An arginine stands at the edge of a largely nonpolar site on the target, a 2,4-diaminopentanoate dehydrogenase C-terminal domain-containing protein from the TACK group of archaea. Every structure and binding outcome described here comes from computation, with nothing measured.

Target sequence: MDHIEVTRMMNSAKRRIPFQKKIGTGLTKEEFMEKMKNKIITGHVGLYESISMIAAALGWKLDRIEEFDPEPVIADRDLETPYTKVPKGHVAGLKSIAKGYMNKKEVIVLNFVAYAHVPEEYDEIIIKGEPNIHEKIIGGVHGDIGTVAMVVNAIPKVLNAEPGLLTMKDIALPSAAVEDMRIYVA

Starting binder, 64 residues: GDDFFDDDSEDSKKIKKLAKKLLKSKSKVKKQAAVILTIIAAFFASPKGKKAIIKVMELLLKSS

Modelled complex:
């Protein structure tokens, strides 16, 4: 296993006002940059801890974790959410990235992206090396026990399916069952 | 809630411990499940989601 890339893509227009404020939805670019400099807008908090948790579970000793300042996502047209207007040139949301390095190589990347009217919401896991896994969950993971169980129950089917991208729609299962977790390929 | 930030809870500590046990298994399925479930717990899961992940990991450790 050589590289892990994880992405959360969220539409802030579907979220409550406190979330939209945290990611700068509706601000001018200048207001966003000022709030970022003053540590009022920090992007996704806890990316360091998330990378550390993944590395610790894998037994990976990272050289370092690099956290980037959040990047504003600028609206290319006039947008609205139920709670605020987002004029063209204003901030629709942000991008928040962190990377973990081992043996001077990037081994973990976490991408958090949230802005008004994202074309598609999803959560995505890309693992390169032995094994190669690409998992994409349309609509994202909502912490529901059924959603998590569906992802786990789909692991044998993903590994036995033809190489390629699978979505939650392709692997939707009616119940959380783990009675046959044997893997045949990878 | 819409909490998109990670939780530094006892559940996260338990998930790491369970993942390490699963990664020592001879079963490729258990190893790969541990990786995927840890990533979901670390970056995607709510507090309820982490409790669900613990239950699934415990079931995997008991399976043959």
């Amino acid at each position: 296993m050589d590289h892990i890339e994880v992405t959360r893509m969220m539409n802030s227009a579907k979220r409550r006002i406190p979330f939209q404020k945290k990611i700068g939805t509706g601000l001018t670019k200048e207001e966003f940059m000022e709030k970022m400099k003053n540590k009022i807008i920090t992007g996704h908090v806890g990316l360091y801890e998330s990378i550390s948790m993944i590395a610790a579970a894998l037994g990976w000793k990272l050289d370092r974790i690099e956290e980037f300042d959040p990047e504003p996502v600028i609206a290319d047209r006039d947008l609205e959410t139920p709670y605020t207007k987002v004029p063209k040139g204003h901030v629709a949301g942000l991008k928040s990235i962190a990377k973990g390095y081992m043996n001077k190589k990037e081994v973990i990347v976490l991408n958090f992206v949230a802005y008004a009217h994202v074309p598609e919401e999803y959560d995505e896991i890309i693992i390169k090396g032995e094994p190669n896994i690409h998992e994409k969950i349309i609509g994202g993971v909502h912490g529901d026990i059924g959603t998590v169980a569906m992802v786990v129950n789909a692991i044998p089917k993903v590994l036995n399916a033809e190489p390629g991208l699978l979505t939650m729609k392709d692997i939707a299962l009616p119940s959380a069952a783990v009675e046959d977790m044997r893997i045949y390929v990878a | 809630g819409d909490d998109f930030f990670d939780d530094d809870s006892e559940d996260s500590k338990k998930i790491k411990k369970l993942a390490k046990k699963l990664l020592k298994s001879k079963s490729k399925v258990k190893k790969q499940a541990a990786v995927i479930l840890t990533i979901i717990a670390a970056f995607f899961a709510s507090p309820k989601g982490k409790k669900a992940i613990i239950k699934v990991m415990e079931l995997l450790l008991k399976s043959s």

The arginine is the target's R8, on a strand near V6, L110, F112 and I125. The binder's second helix lies across this surface, its first helix rests against the target's M53 and A57, and its third meets the target's I145, V148 and V152. Swaps always name binder residues. Each mutant is built on and compared with the template, meaning the best design so far, which is initially the starting binder.

The first mutant is V29Q + A42G. V29 has no steady contact with the target, while A42 sits against the target's S50, M53 and I54 and hydrogen-bonds to S50 through its backbone. The result is a large predicted loss. G42 keeps the hydrogen bond but none of the packing, Q29 finds no partner, and the binder shifts. Glycine removes a methyl group and tends to destabilize helices, a plausible cause, though V29Q may contribute.

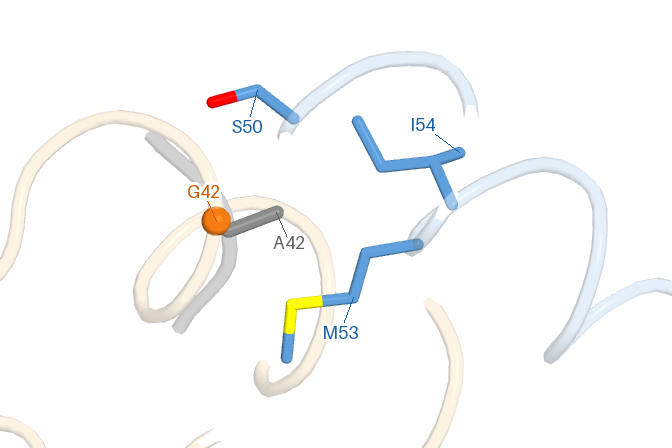
A42G beside the target's S50, M53 and I54, with the old side chain gray, the new one orange and target residues blue. Dashes in these pictures mark polar contacts in a single prediction; the discussion ignores those that don't recur across predictions.

I36R replaces a second-helix side chain that lies on the target's I125 and I155. It is predicted to be deleterious. The arginine reaches the target's I133 and A154, forms a salt bridge with E135 and hydrogen-bonds to the backbone of N153. The binder moves, however, and its A52 leaves the target's I145. The new polar bonds apparently do not repay the disturbed nonpolar fit.

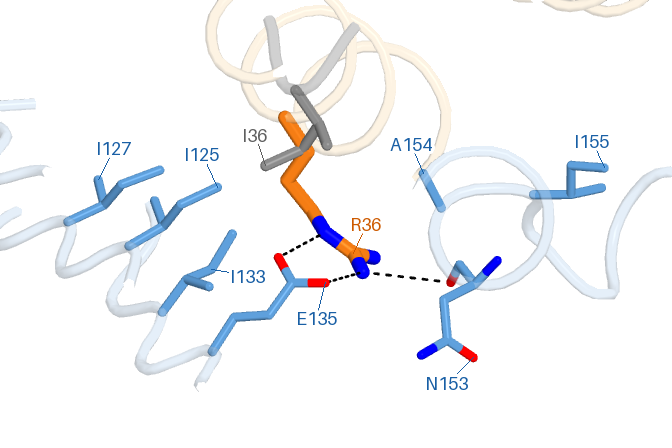
I36R with the target's I125, I133, E135, N153, A154 and I155.

F43L alters the ring that fills a pocket formed by the target's V6, T7, L47, L110, N111 and F112. This mutant is a much poorer predicted binder. Leucine still touches V6, L110 and F112 and adds S50, but loses T7, L47 and N111. Being hydrophobic seems insufficient here, probably because the pocket needs the length and flat face of a ring.

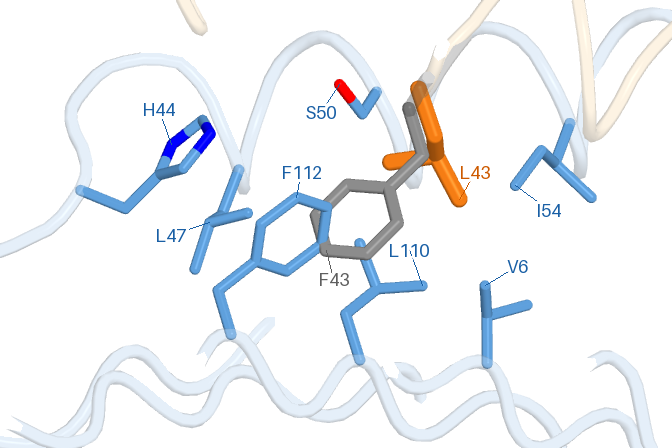
F43L among the target's V6, L47, S50, L110 and F112.

V35A trims a second-helix valine that touches the target's M1 and L58. A large predicted loss follows. Alanine reaches only M1, and the binder settles differently, with its K20 leaving the target's A57. The valine's branches probably help seat the helix at this edge of the site.

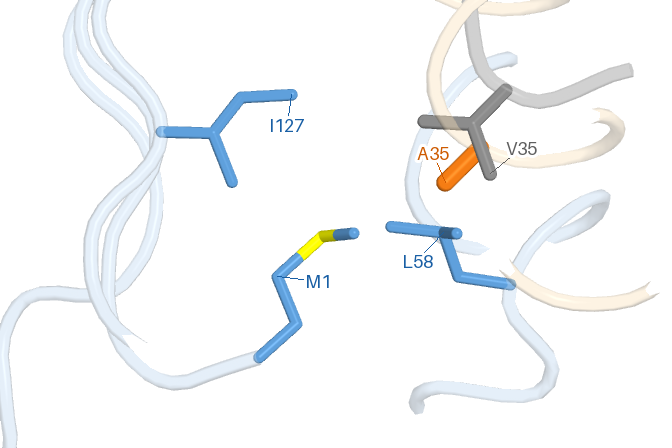
V35A near the target's M1, L58 and I127.

F4H + F44I exchanges two phenylalanines. F4, in the opening loop, touches the target's F19, H44 and F112, with a backbone hydrogen bond to H44. F44, on the second helix, covers the target's V6, T7, R8, D123, I125 and V141, with a backbone hydrogen bond to R8. The pair is predicted to be beneficial, and both swaps enter the template. H4 has no steady contact, and I44 keeps R8, D123 and V141. A compact side chain may suit this partly polar rim, but the reduced contacts do not explain the gain, and neither swap can be credited alone.

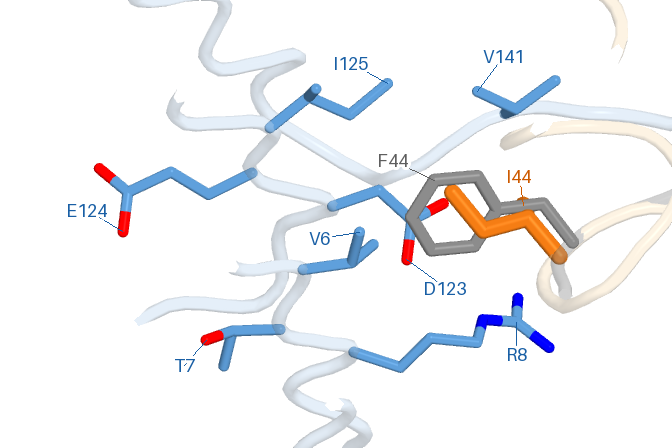
F44I with the target's V6, R8, D123, I125 and V141.

In F43M + S46V, the ring being replaced now touches the target's V6, R8, L47, L110, N111 and F112, and S46 is a loop residue with no lasting contact. The mutant is a poorer predicted binder. Methionine retains V6, R8, L47 and L110 but misses N111 and F112, and V46 stays clear of the target. A flexible chain seems to fill the pocket less completely than a ring, although the loop swap could also matter.

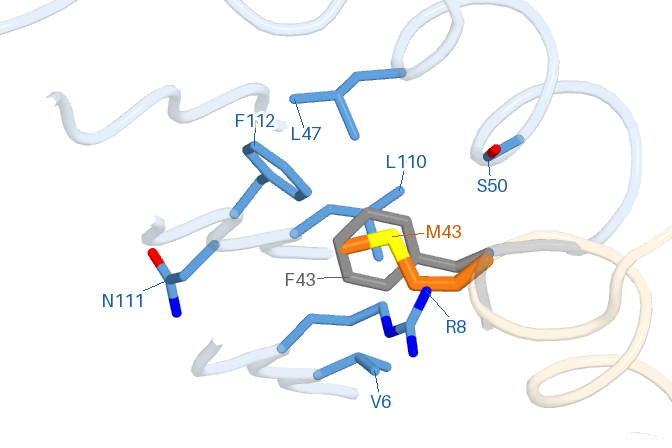
F43M among the target's V6, R8, L47, L110, N111 and F112.

F43L returns, this time on the template carrying H4 and I44, where the ring spans the pocket from the target's V6 to F112. The swap is predicted to be strongly deleterious. Leucine touches V6 and D123 and makes a backbone hydrogen bond to R8, but gives up L47, L110, N111 and F112. The same result in both backgrounds suggests that leucine itself fits this pocket poorly.

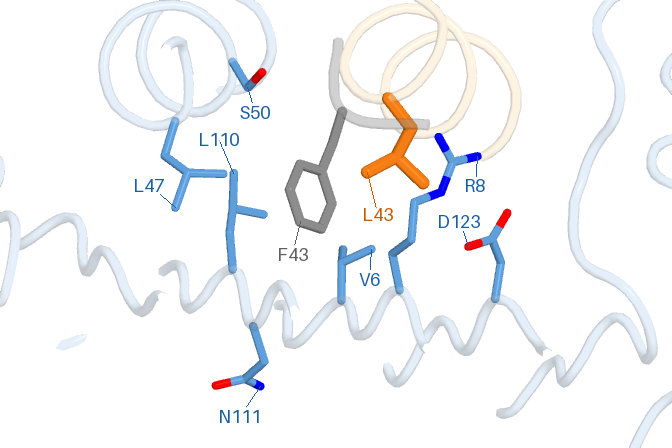
F43L with the target's V6, R8, L47, L110 and D123.

F5N + A42S makes two positions polar. F5, in the opening loop, now rests on the target's E49, and A42 nestles against the target's S50, M53 and I54. Together they give a large predicted loss. N5 loses its contact, whereas S42 keeps all of alanine's. A hydroxyl may be unwelcome in that snug, mostly nonpolar spot, or the loop may need its ring; this mutant cannot distinguish the two.

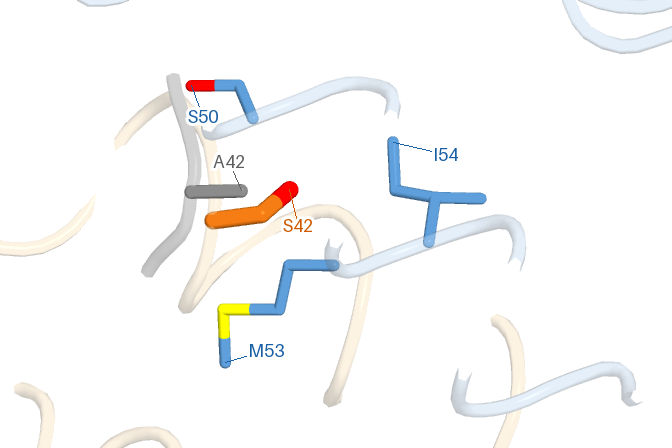
A42S against the target's S50, M53 and I54.

I15D puts an acid on the first helix, where isoleucine lies against the target's M53. The mutant is a far poorer predicted binder. Aspartate still touches M53, but the neighboring binder residue K16 moves off it toward the target's A56. A carboxylate pressed against methionine sheds water without gaining a partner, which likely accounts for the loss. Aspartate is also a weak helix former.

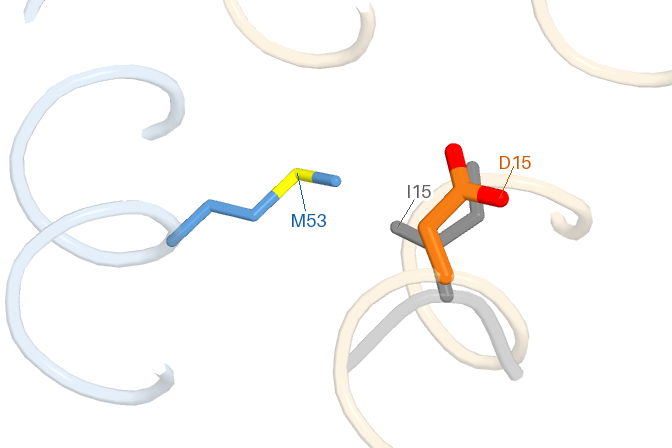
D15 and the isoleucine it replaces in I15D, beside the target's M53.

K28Q removes a charge from a second-helix position that has no steady contact with the target. It brings a predicted gain and joins H4 and I44 in the template. Glutamine makes no steady contact either, and the binder's I36 loses touch with the target's I133, so the contacts offer no explanation. One possibility is less repulsion within this lysine-rich stretch of the binder.

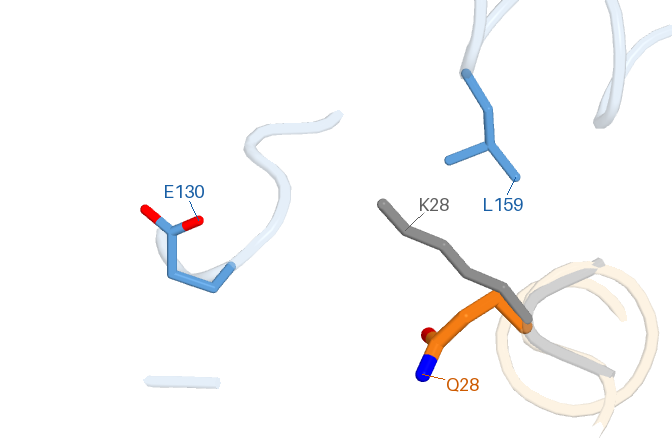
K28Q with the target's E130 and L159.

A33L + S63K changes two marginal positions. A33, on the second helix, grazes the target's V152 and I155, and S63, in the tail, brushes the target's V185 and A186. The combination is predicted to be deleterious. L33 gains packing on the target's I155 and V158, while K63 has no steady partner. Added nonpolar contact does not guarantee a better design: the leucine may crowd its surroundings, or the lysine may carry the cost.

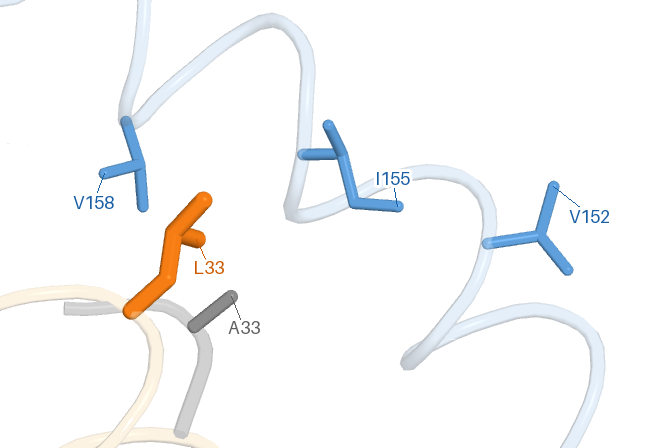
A33L near the target's V152, I155 and V158.

L37A + A42S alters two second-helix residues, L37 on the target's V152 and A42 on the target's S50, M53 and I54. The predicted loss is large. A37 no longer reaches the target, and S42 keeps S50 and M53, including the backbone hydrogen bond, but loses I54. Both swaps plausibly weaken the packing. Serine at 42 is shared with an earlier losing mutant, which casts suspicion on it without isolating its effect.

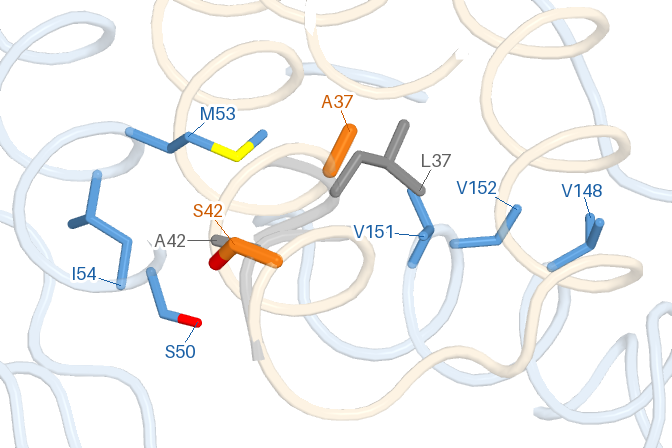
L37A + A42S with the target's S50, M53, I54 and V152.

K16R + K48E replaces two lysines. K16, on the first helix, lies across the target's M53 and A57, and K48, on the third, only skims the target's G143. This is a poorer predicted binder. R16 keeps M53 but loses A57, and E48 remains just as peripheral. Lysine's slim hydrocarbon stem may fit this patch better than arginine, though the charge reversal at 48 could equally be responsible.

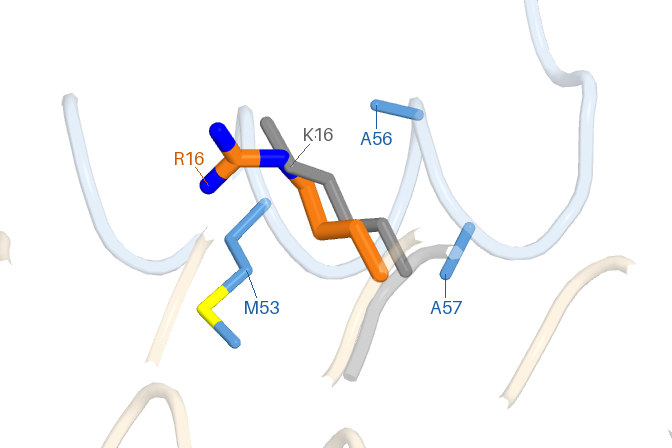
K16R beside the target's M53, A56 and A57.

I36M + F43D changes I36, now resting on the target's I125, along with the pocket ring, which touches the target's V6, R8, H44, L47, L110, N111 and F112. The pair is predicted to be highly deleterious. M36 keeps I125 and extends to the target's I133 and E135, but D43 touches only L110. A short, charged side chain leaves a mostly nonpolar pocket unfilled. That is the likelier cause, given the other results at 43.

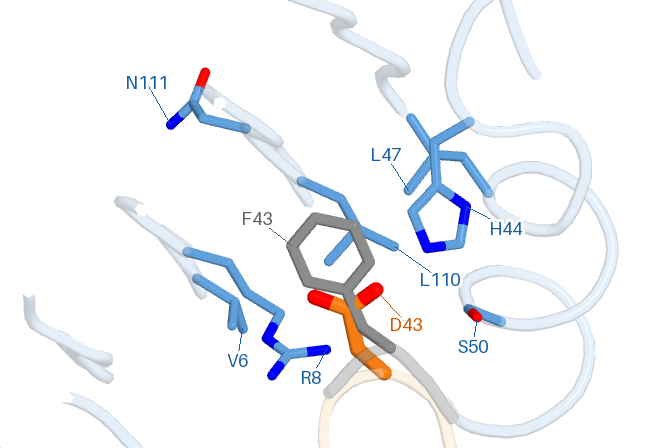
F43D among the target's V6, R8, H44, L47, L110 and N111.

In K20E + V29N, the first-helix lysine leans on the target's A57, and V29 has come to rest on the target's P156. The outcome is a large predicted loss. E20 hardly reaches A57, and N29 trades its packing for a hydrogen bond to the backbone of the target's V158. The binder shifts, taking its I36 off the target's I125. As with I36R, a new polar bond seems not to make up for displaced packing, although either swap could drive the movement.

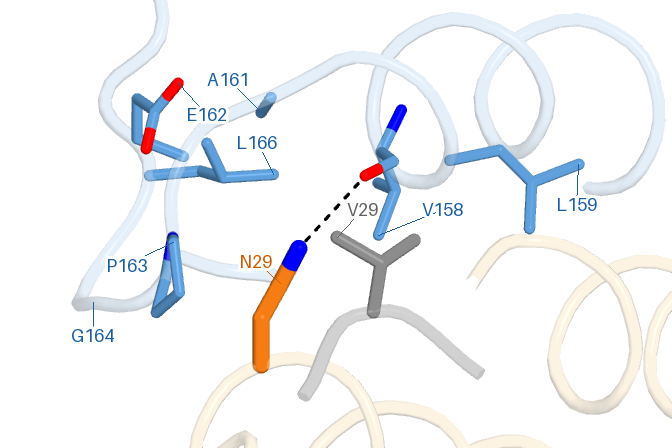
V29N near the target's V158, L159 and E162.

K30S + I44Y involves two second-helix positions. K30 has no steady contact, while I44 touches the target's R8, D123 and V141 and hydrogen-bonds to R8 through its backbone. The mutant is a much poorer predicted binder. S30 also lacks a partner. Y44 spreads over the target's V6, T7, R8, D123 and I125 and hydrogen-bonds to the backbone of T7 and E124, but loses V141 and the bond to R8. The binder's F43 also leaves the target's N111. The bulky ring may unsettle its neighbor, and serine may weaken the helix.

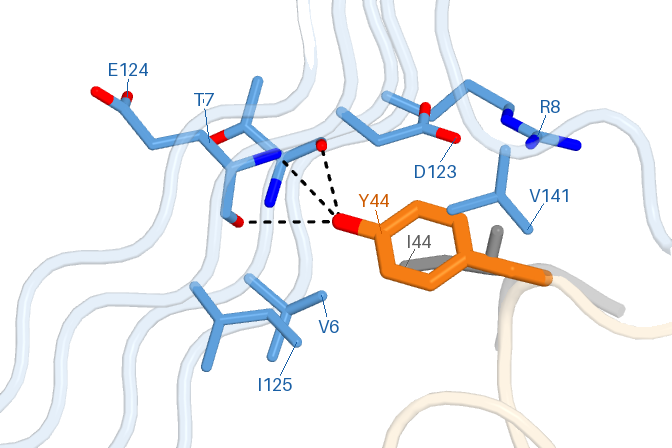
I44Y with the target's T7, R8, D123, E124 and V141.

The best design overall carries F4H + K28Q + F44I. It is a far better predicted binder than the starting sequence, and its interface is modelled with confidence.

Final binder: GDDHFDDDSEDSKKIKKLAKKLLKSKSQVKKQAAVILTIIAAFIASPKGKKAIIKVMELLLKSS

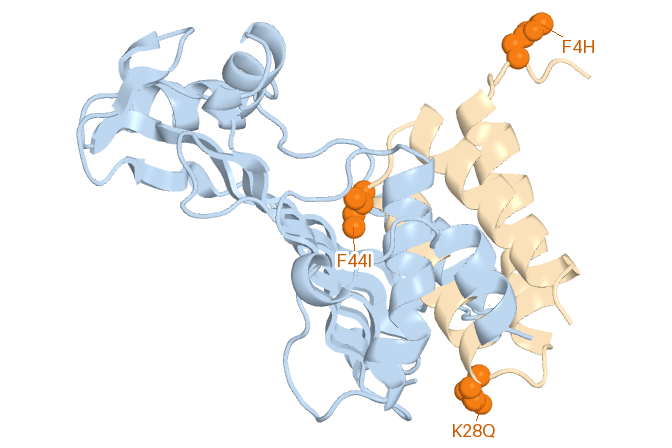
The whole final complex, with the target pale blue, the binder pale orange and side chains that differ from the start as orange spheres.

Against this target, the predictions favor a closely fitted nonpolar face on the binder's second helix. The clearest preference is for phenylalanine at 43, in the pocket of the target's V6, L47, L110 and F112. They also favor valine over alanine at 35 near the target's M1, isoleucine over arginine at 36 on the target's I125, and a nonpolar residue at 15 against the target's M53. Paired swaps give weaker support for alanine at 42 beside the target's S50, leucine at 37 on the target's V152, and compact isoleucine at 44 by the target's R8. The binder's I39 and third-helix contacts also carry the interface but remain untested. Away from the contact surface, glutamine is preferred to lysine at 28.

The predictions argue against shrinking well-seated side chains, placing charges on nonpolar patches, and trading packing for salt bridges or hydrogen bonds that come with a shift of the binder.